# Side-chain changes in a nanobody against a bacterial EthD domain-containing protein

The nanobody covers a largely hydrophobic surface of its target, a bacterial EthD domain-containing protein. A helical stretch rich in leucine and phenylalanine forms most of the site, together with adjoining strands and several polar side chains.

Target sequence: MFPILKYQNLRETVFNITSIYQKKENYHFDFSYYLEVHMPKSISLLSKGKGYRGVSVERGIDLPDGQLDSSFVAVCNYYFDTPEDFLNAFLPHAGELQEDIKNYTNIVPINQVSSVEIFVSPGNK

Starting nanobody sequence: QLQLVESGGGLVQAGGSMRLSCAASRNIEYYSVGWHRQAPGKQRELVAKIDVFGATYADSVKGRFTISRDNTKNTVYLQMNSLKVEDTAVYYCAAREFGREKIYWGQGTQVTVSS

The two are predicted to dock like this:
């Protein structure tokens, strides 16, 4: 019954706007700047937008001796009620946020929009 | 409905330059707009696209092609420099509204690079 209760709480579609930083030859990625400067600024700007639902930022983890190497250095997921709500929140700040990428990485992120079909939050009920 | 009209194609010598234009029938600020090409006997491939996140290029054209957008004219441009014979193809403009699946295509414009 646990999965059924989760589905009963999902009445509206939520969208994930994902920025993916893939590993590439000779890449660098400054996580201190990303997590302490770039993302706090991004969140402060976008979280004021209509339809903002949340954000997650993920760091790729490599296991010792190459047993399991990550394909992605970092991933940012923004959750919004609609893709248009994301654009309205993002576009006024797009130039500032995009110019800031150079301060933490030489990776050009891949961006994707996804419909969130199933979401089970980490942690307690 | 979104309509796309390409222009600027034609014949050019290798090493030369050419600029393609894609005029849209309405505002394209919320669209991903790109150029695809199809050479004889090959599959259609993405060459470049521009959206709210910036420009993306195929490896085969990086450093030679530049995509740009003028939202006041609803037009996307592809500046093609240092053209090679292998760039010969029909070039198609395509657009997709952010978060939607429908793709709108132009009619295509022939680019022929002679040696």
């Amino acid at each position: 019954m646990f999965p059924i209760l989760k589905y009963q709480n999902l009445r509206e579609t939520v969208f994930n706007i994902t920025s993916i930083y893939q590993k590439k030859e000779n890449y660098h990625f400054d996580f201190s700047y990303y997590l302490e400067v770039h993302m706090p600024k991004s969140i402060s700007l976008l979280s004021k937008g209509k339809g903002y639902r949340g954000v997650s930022v993920e760091r790729g983890i490599d296991l010792p001796d190459g047993q399991l190497d990550s394909s992605f250095v970092a991933v940012c997921n923004y959750y919004f009620d609609t893709p248009e709500d994301f654009l309205n929140a993002f576009l006024p700040h797009a130039g500032e946020l995009q110019e800031d990428i150079k301060n933490y990485t030489n990776i050009v992120p891949i961006n994707q929009v996804s419909s969130v079909e199933i979401f089970v939050s980490p942690g307690n009920k | 409905q979104l309509q796309l009209v390409e222009s600027g194609g034609g014949l050019v010598q290798a090493g030369g330059s050419m600029r393609l234009s894609c005029a849209a029938s309405r505002n394209i600020e919320y669209y991903s707009v790109g150029w695809h090409r199809q050479a004889p006997g090959k599959q259609r491939e993405l060459v470049a696209k521009i959206d709210v996140f910036g420009a993306t290029y195929a490896d085969s054209v990086k450093g030679r092609f530049t995509i740009s957008r003028d939202n006041t004219k609803n037009t996307v441009y592809l500046q093609m420099n240092s053209l090679k014979v292998e760039d010969t193809a029909v070039y198609y403009c395509a657009a997709r509204e952010f978060g939607r699946e429908k793709i709108y295509w132009g009619q295509g414009t022939q680019v022929t690079v002679s040696s």

Numbering runs sequentially along each chain and follows no antibody scheme. At the start, binder Glu29 and Tyr30 in CDR1 lie near target Leu91, binder Val52 and Phe53 in CDR2 extend toward target Gln98 and Asn111, and CDR3 covers the area around target Pro83 and Glu84. All structures and outcomes described here are computed from models of the interface, and none is measured. Each round is compared with the reference, the best design up to that point.

## 1. Gly99Pro

Gly99Pro in CDR3 has a strongly negative predicted effect. The glycine only grazes target Pro83 and Val113, yet the proline variant cannot be placed reliably on the target. Proline's ring may exclude a backbone shape that the loop needs.

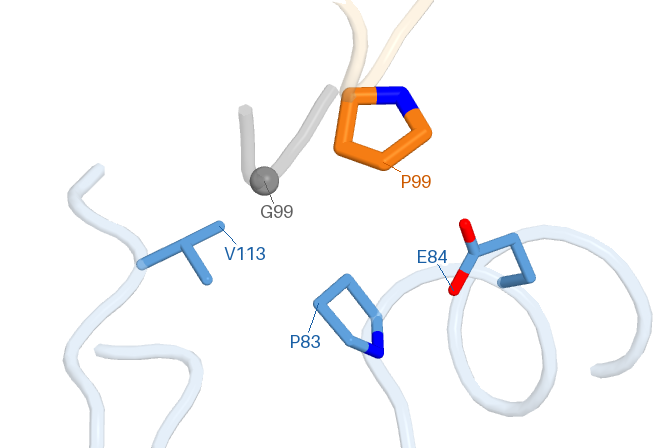
Gly99Pro is shown with the old residue in gray, the new one in orange and target Pro83, Glu84 and Val113 in blue. The close-ups each come from a single predicted structure, whose polar contacts are dashed; a bond that most other predictions lack is treated as absent in the text.

## 2. Gly99Leu

Gly99Leu underperforms the reference in silico. Glycine's light contact with target Pro83 and Val113 gives way to an uncertain binding mode. Leucine restricts the backbone less than proline, so bulk may also be a problem here.

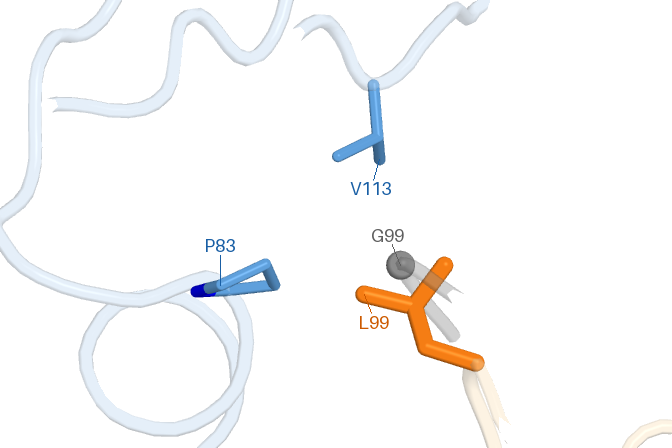
Gly99Leu appears beside target Pro83 and Val113.

## 3. Glu97Tyr

Glu97Tyr in CDR3 is predicted to boost binding and enters the reference. The binder's glutamate sits close to target Glu84, bringing two negative charges together, whereas the neutral tyrosine rests against that residue. The gain plausibly combines relief of repulsion with added contact.

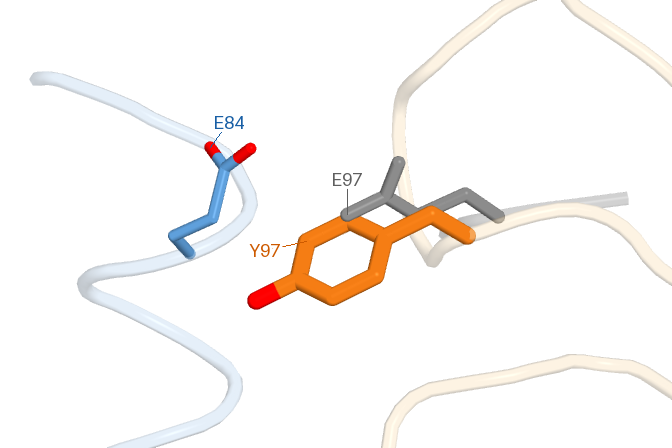
Glu97Tyr is drawn with target Glu84.

## 4. Val52Leu

The predicted effect of Val52Leu in CDR2 is negative. Valine meets target Leu87, Phe90 and Leu91. Leucine keeps both leucine contacts and a backbone hydrogen bond to target Gln98 but loses Phe90, suggesting that the shorter side chain fits this helical surface better.

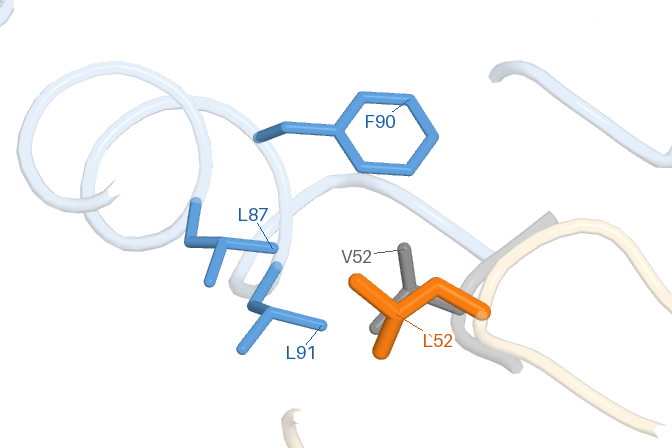
Val52Leu is shown with target Leu87, Phe90 and Leu91.

## 5. Phe53Leu

Phe53Leu in CDR2 is predicted to diminish binding. Both side chains contact target Phe86, Phe90 and Asn111, and leucine even adds a backbone hydrogen bond to Asn111. The contacts alone do not explain the loss, although an aromatic ring may complement the target's phenylalanines more fully.

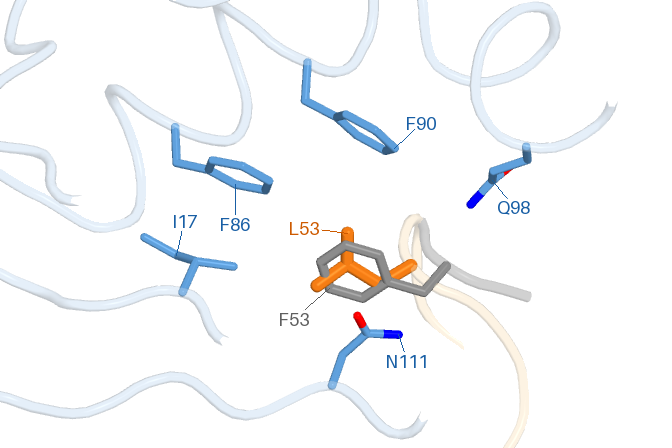
Phe53Leu appears among target Ile17, Phe86, Phe90, Gln98 and Asn111.

## 6. Ser32Ala

Ser32Ala in CDR1 is essentially neutral in silico and is not carried forward. Neither residue makes a consistent contact with the target, so the serine hydroxyl appears to contribute little to the interface.

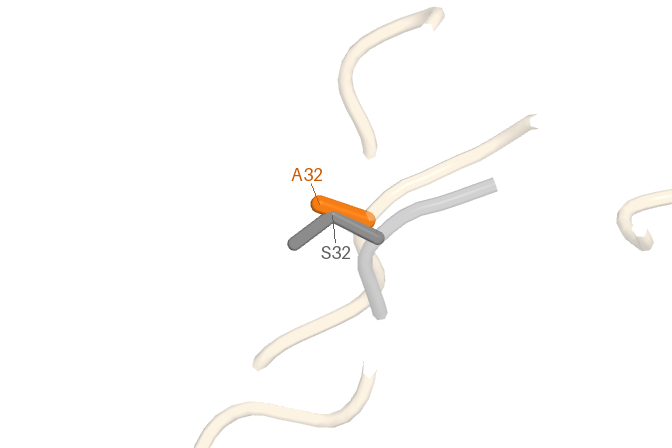
Ser32Ala is shown with no target residue near enough to draw.

## 7. Phe98Lys

With Phe98Lys in CDR3, the design greatly underperforms in silico. The phenylalanine lies in a hydrophobic patch formed by target Pro83, Phe86, Leu87 and Val113, and the lysine variant has no dependable placement. A flexible, charged side chain is probably a poor substitute for a ring on this nonpolar surface.

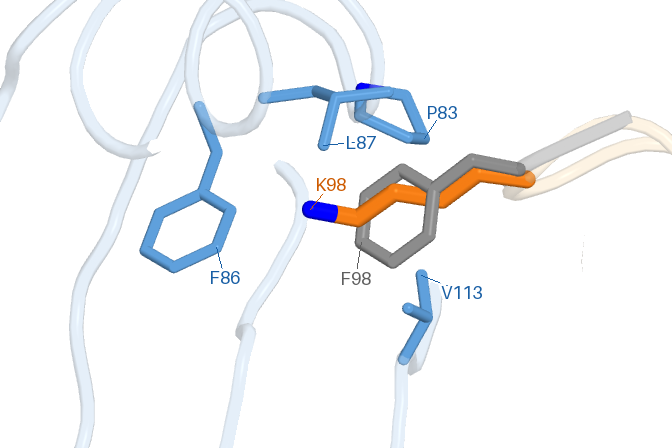
Phe98Lys is laid onto the reference pose, with target Pro83, Phe86, Leu87 and Val113.

## 8. Gly99Glu

Gly99Glu is predicted to diminish binding sharply. In the reference the glycine just brushes target Pro83, and with glutamate the arrangement of the complex becomes uncertain. Added bulk may disturb the loop, and the charge may be unwelcome near target Glu84.

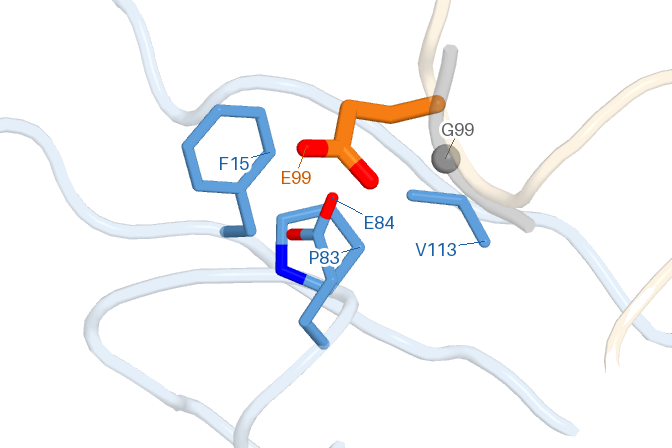
Gly99Glu is laid onto the reference pose, with target Phe15, Pro83, Glu84 and Val113.

## 9. Glu29Trp

Glu29Trp in CDR1 has a negative predicted effect. Both residues lean against target Leu91, so the large indole ring gains no new partner. The contacts leave the cause of the decline unclear.

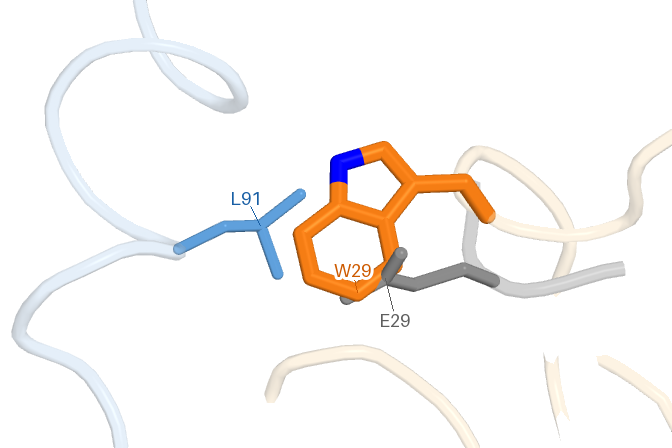
Glu29Trp is drawn beside target Leu91.

## 10. Gly99Asn

In silico, Gly99Asn underperforms the reference. Asparagine settles against target Pro83 and Val113, where glycine only skims Pro83. The extra contact may come at the expense of a loop conformation that glycine adopts more easily.

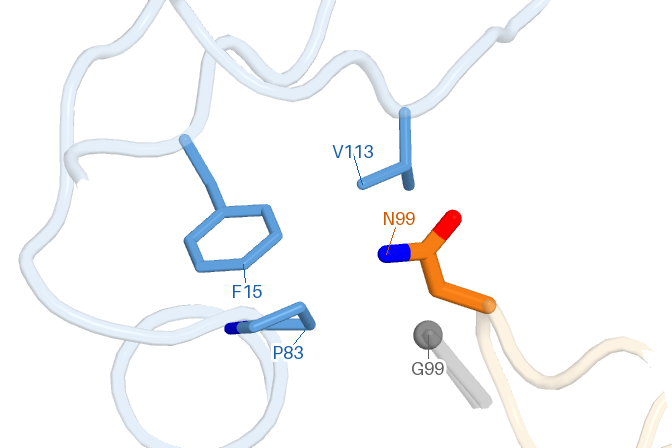
Gly99Asn appears with target Phe15, Pro83 and Val113.

## 11. Gly99Arg

The predicted effect of Gly99Arg is strongly negative. In place of glycine's faint contact with target Pro83, there is no well-defined binding mode. Because both charges fare badly and neutral replacements also lose ground, space or backbone freedom is a likelier constraint than the sign of the charge.

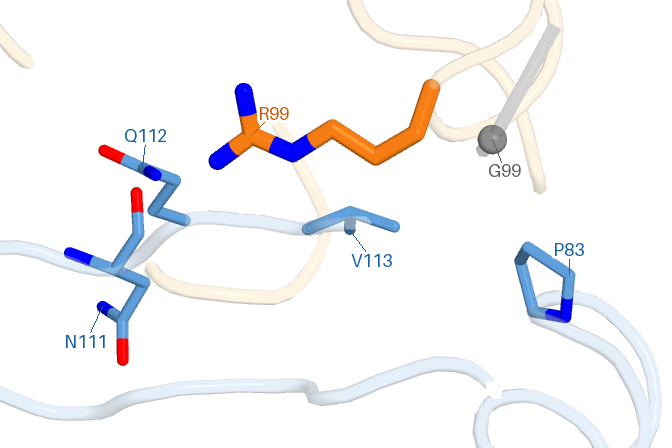
Gly99Arg is laid onto the reference pose, with target Pro83, Asn111, Gln112 and Val113.

## 12. Phe98Ala

Phe98Ala underperforms by a wide margin in silico. The change removes the ring that covers target Pro83, Phe86, Leu87 and Val113, and the binder's position becomes unreliable. Alanine adds no charge, which suggests that losing the ring is damaging in itself.

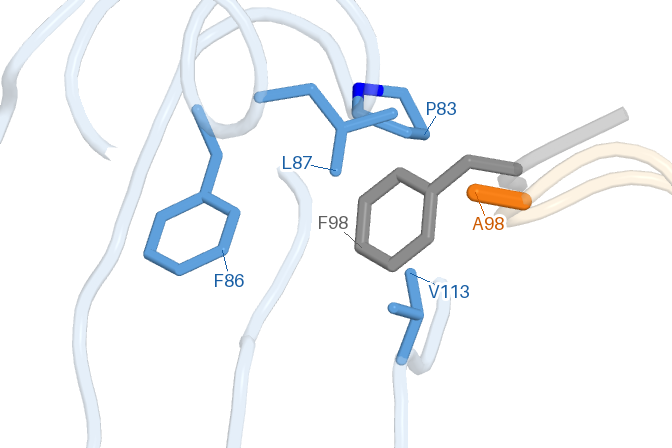
Phe98Ala is shown with target Pro83, Phe86, Leu87 and Val113.

## 13. Tyr97Gly

Tyr97Gly is predicted to diminish binding. Tyrosine lies against target Glu84, while glycine makes no lasting contact. Both are uncharged, so tyrosine seems to offer more than relief of repulsion, whether through its contact or by keeping CDR3 less flexible.

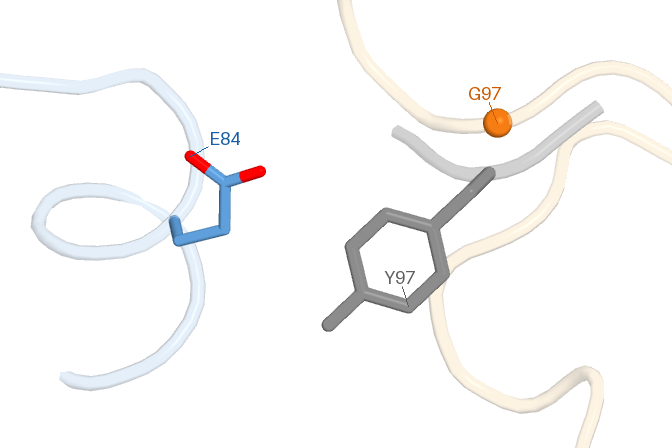
Tyr97Gly is drawn with target Glu84.

## 14. Phe53Pro

A large negative effect is predicted for Phe53Pro. Phenylalanine engages target Phe86, Phe90 and Asn111, but the proline variant finds no convincing orientation. Proline probably fills less of this space than leucine does and may also distort CDR2.

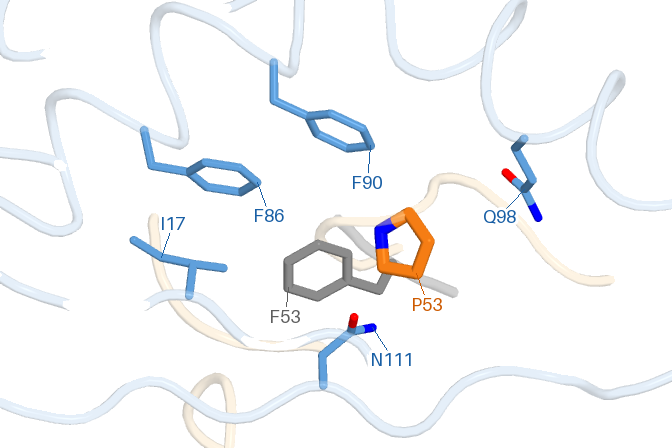
Phe53Pro appears among target Ile17, Phe86, Phe90, Gln98 and Asn111.

## 15. Tyr30Arg

Tyr30Arg in CDR1 outperforms the reference in silico and is kept alongside Glu97Tyr. Arginine preserves tyrosine's contacts with target Leu87 and Leu91 and its hydrogen bond to target Asn88, and adds a salt bridge to target Glu84. Its hydrocarbon stem and charged tip appear to suit this boundary between nonpolar and acidic surface.

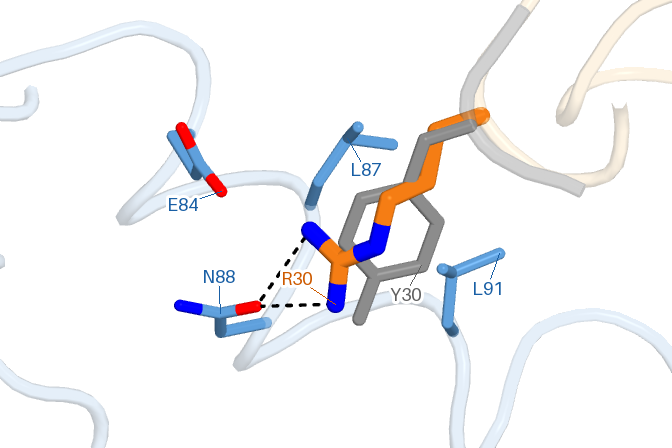
Tyr30Arg is shown with target Glu84, Leu87, Asn88 and Leu91.

## 16. Gly54Arg

Gly54Arg in CDR2 has a positive predicted effect and joins the reference. Glycine hardly reaches target Gln98, whereas arginine hydrogen-bonds to target Gln98 and Asn111 and to the backbone of target Pro109, against which it also rests. Binder Val52 loses its contact with target Phe90 and its backbone hydrogen bond to target Gln98, but the new polar network apparently outweighs these losses.

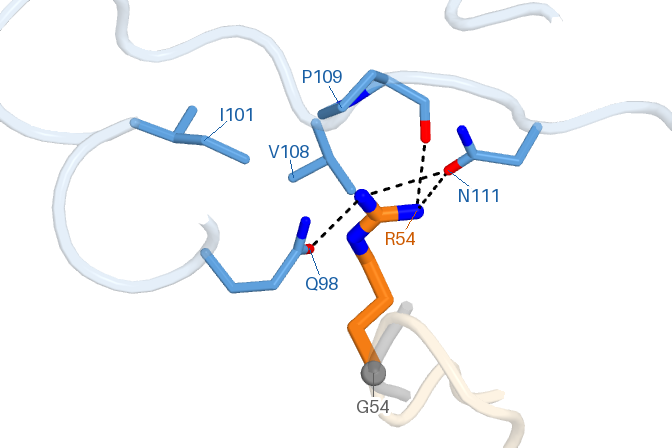
Gly54Arg is drawn with target Gln98, Ile101, Val108, Pro109 and Asn111.

## 17. Arg30Asn

Arg30Asn is predicted to diminish binding. In the current reference, arginine contacts target Leu87 and Leu91 and hydrogen-bonds to target Asn88, although its salt bridge is no longer seen. Asparagine retains only Leu87, probably because it is too short to span the same surface.

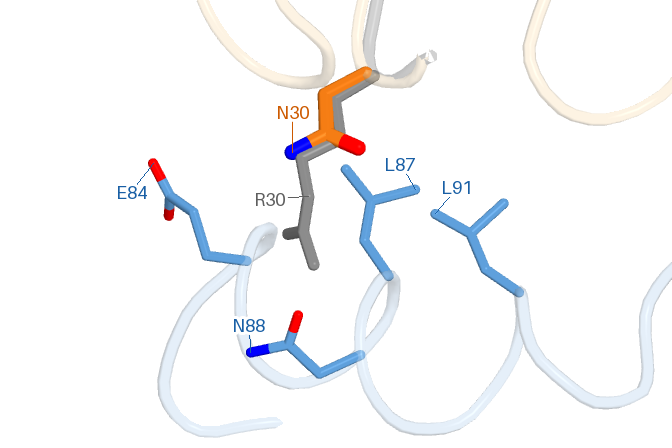
Arg30Asn appears with target Glu84, Leu87, Asn88 and Leu91.

## 18. Phe98Gly

Phe98Gly severely underperforms in silico. The reference ring contacts target Ile17, Pro83, Phe86, Leu87 and Val113, and without it the complex is poorly defined. Together with the lysine and alanine results, this points to binder Phe98 as a hydrophobic anchor.

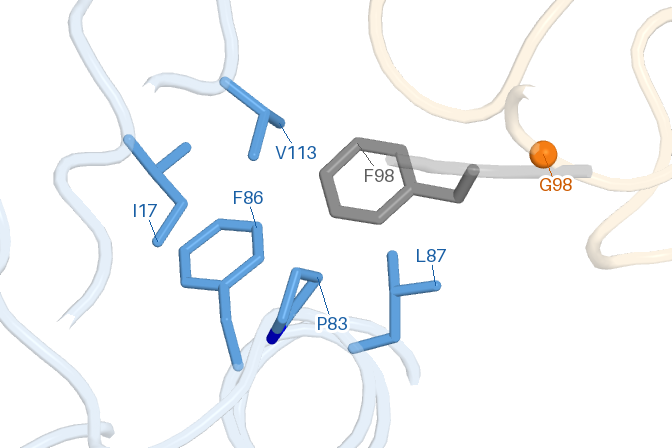
Phe98Gly is shown with target Ile17, Pro83, Phe86, Leu87 and Val113.

## 19. Val52Tyr

For Val52Tyr, the predicted effect is strongly negative. Valine touches target Leu87 and Leu91, while tyrosine keeps only Leu87. The penalty exceeds that of leucine, consistent with a position that has little room for a larger side chain.

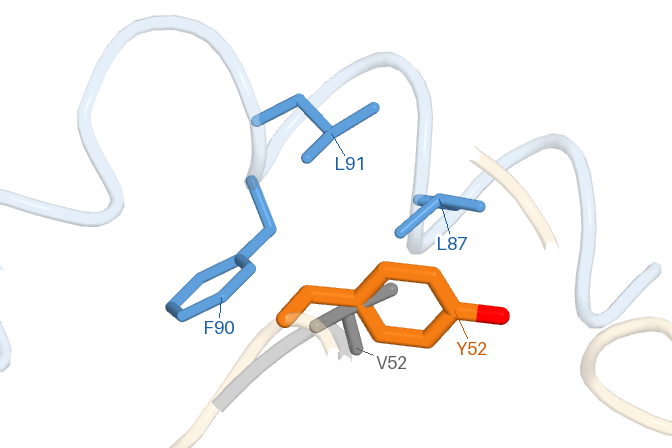
Val52Tyr is drawn with target Leu87, Phe90 and Leu91.

## The final design and what the predictions favor

The best design overall is Glu97Tyr + Tyr30Arg + Gly54Arg. It far outperforms the starting nanobody in silico, and its interface is predicted with moderate confidence.

Final nanobody sequence: QLQLVESGGGLVQAGGSMRLSCAASRNIERYSVGWHRQAPGKQRELVAKIDVFRATYADSVKGRFTISRDNTKNTVYLQMNSLKVEDTAVYYCAARYFGREKIYWGQGTQVTVSS

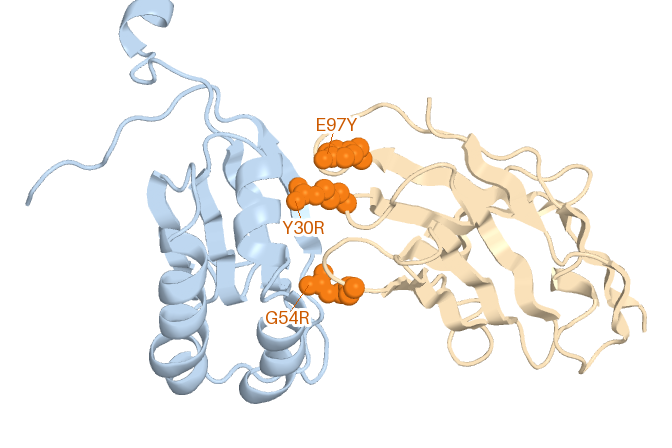
The final complex is shown with the target in pale blue, the binder in pale orange and the side chains that differ from the start as orange spheres.

The predictions favor an aromatic core, with binder Phe98 on the patch formed by target Ile17, Pro83, Phe86, Leu87 and Val113, and binder Phe53 against target Phe86, Phe90 and Asn111. Small residues are preferred beside these rings, namely valine at binder position 52 and glycine at 99.

Around the core, the models favor side chains that combine surface contact with hydrogen bonding. Binder Arg30 crosses target Leu87 and Leu91 and bonds to Asn88, binder Arg54 links target Gln98, Pro109 and Asn111, and binder Tyr97 hydrogen-bonds to target Glu84 in the final model. The predictions argue against replacing either core phenylalanine, enlarging binder residue 52 or 99, shortening residue 30 or 97, putting tryptophan at 29, or leaving an acidic side chain facing target Glu84.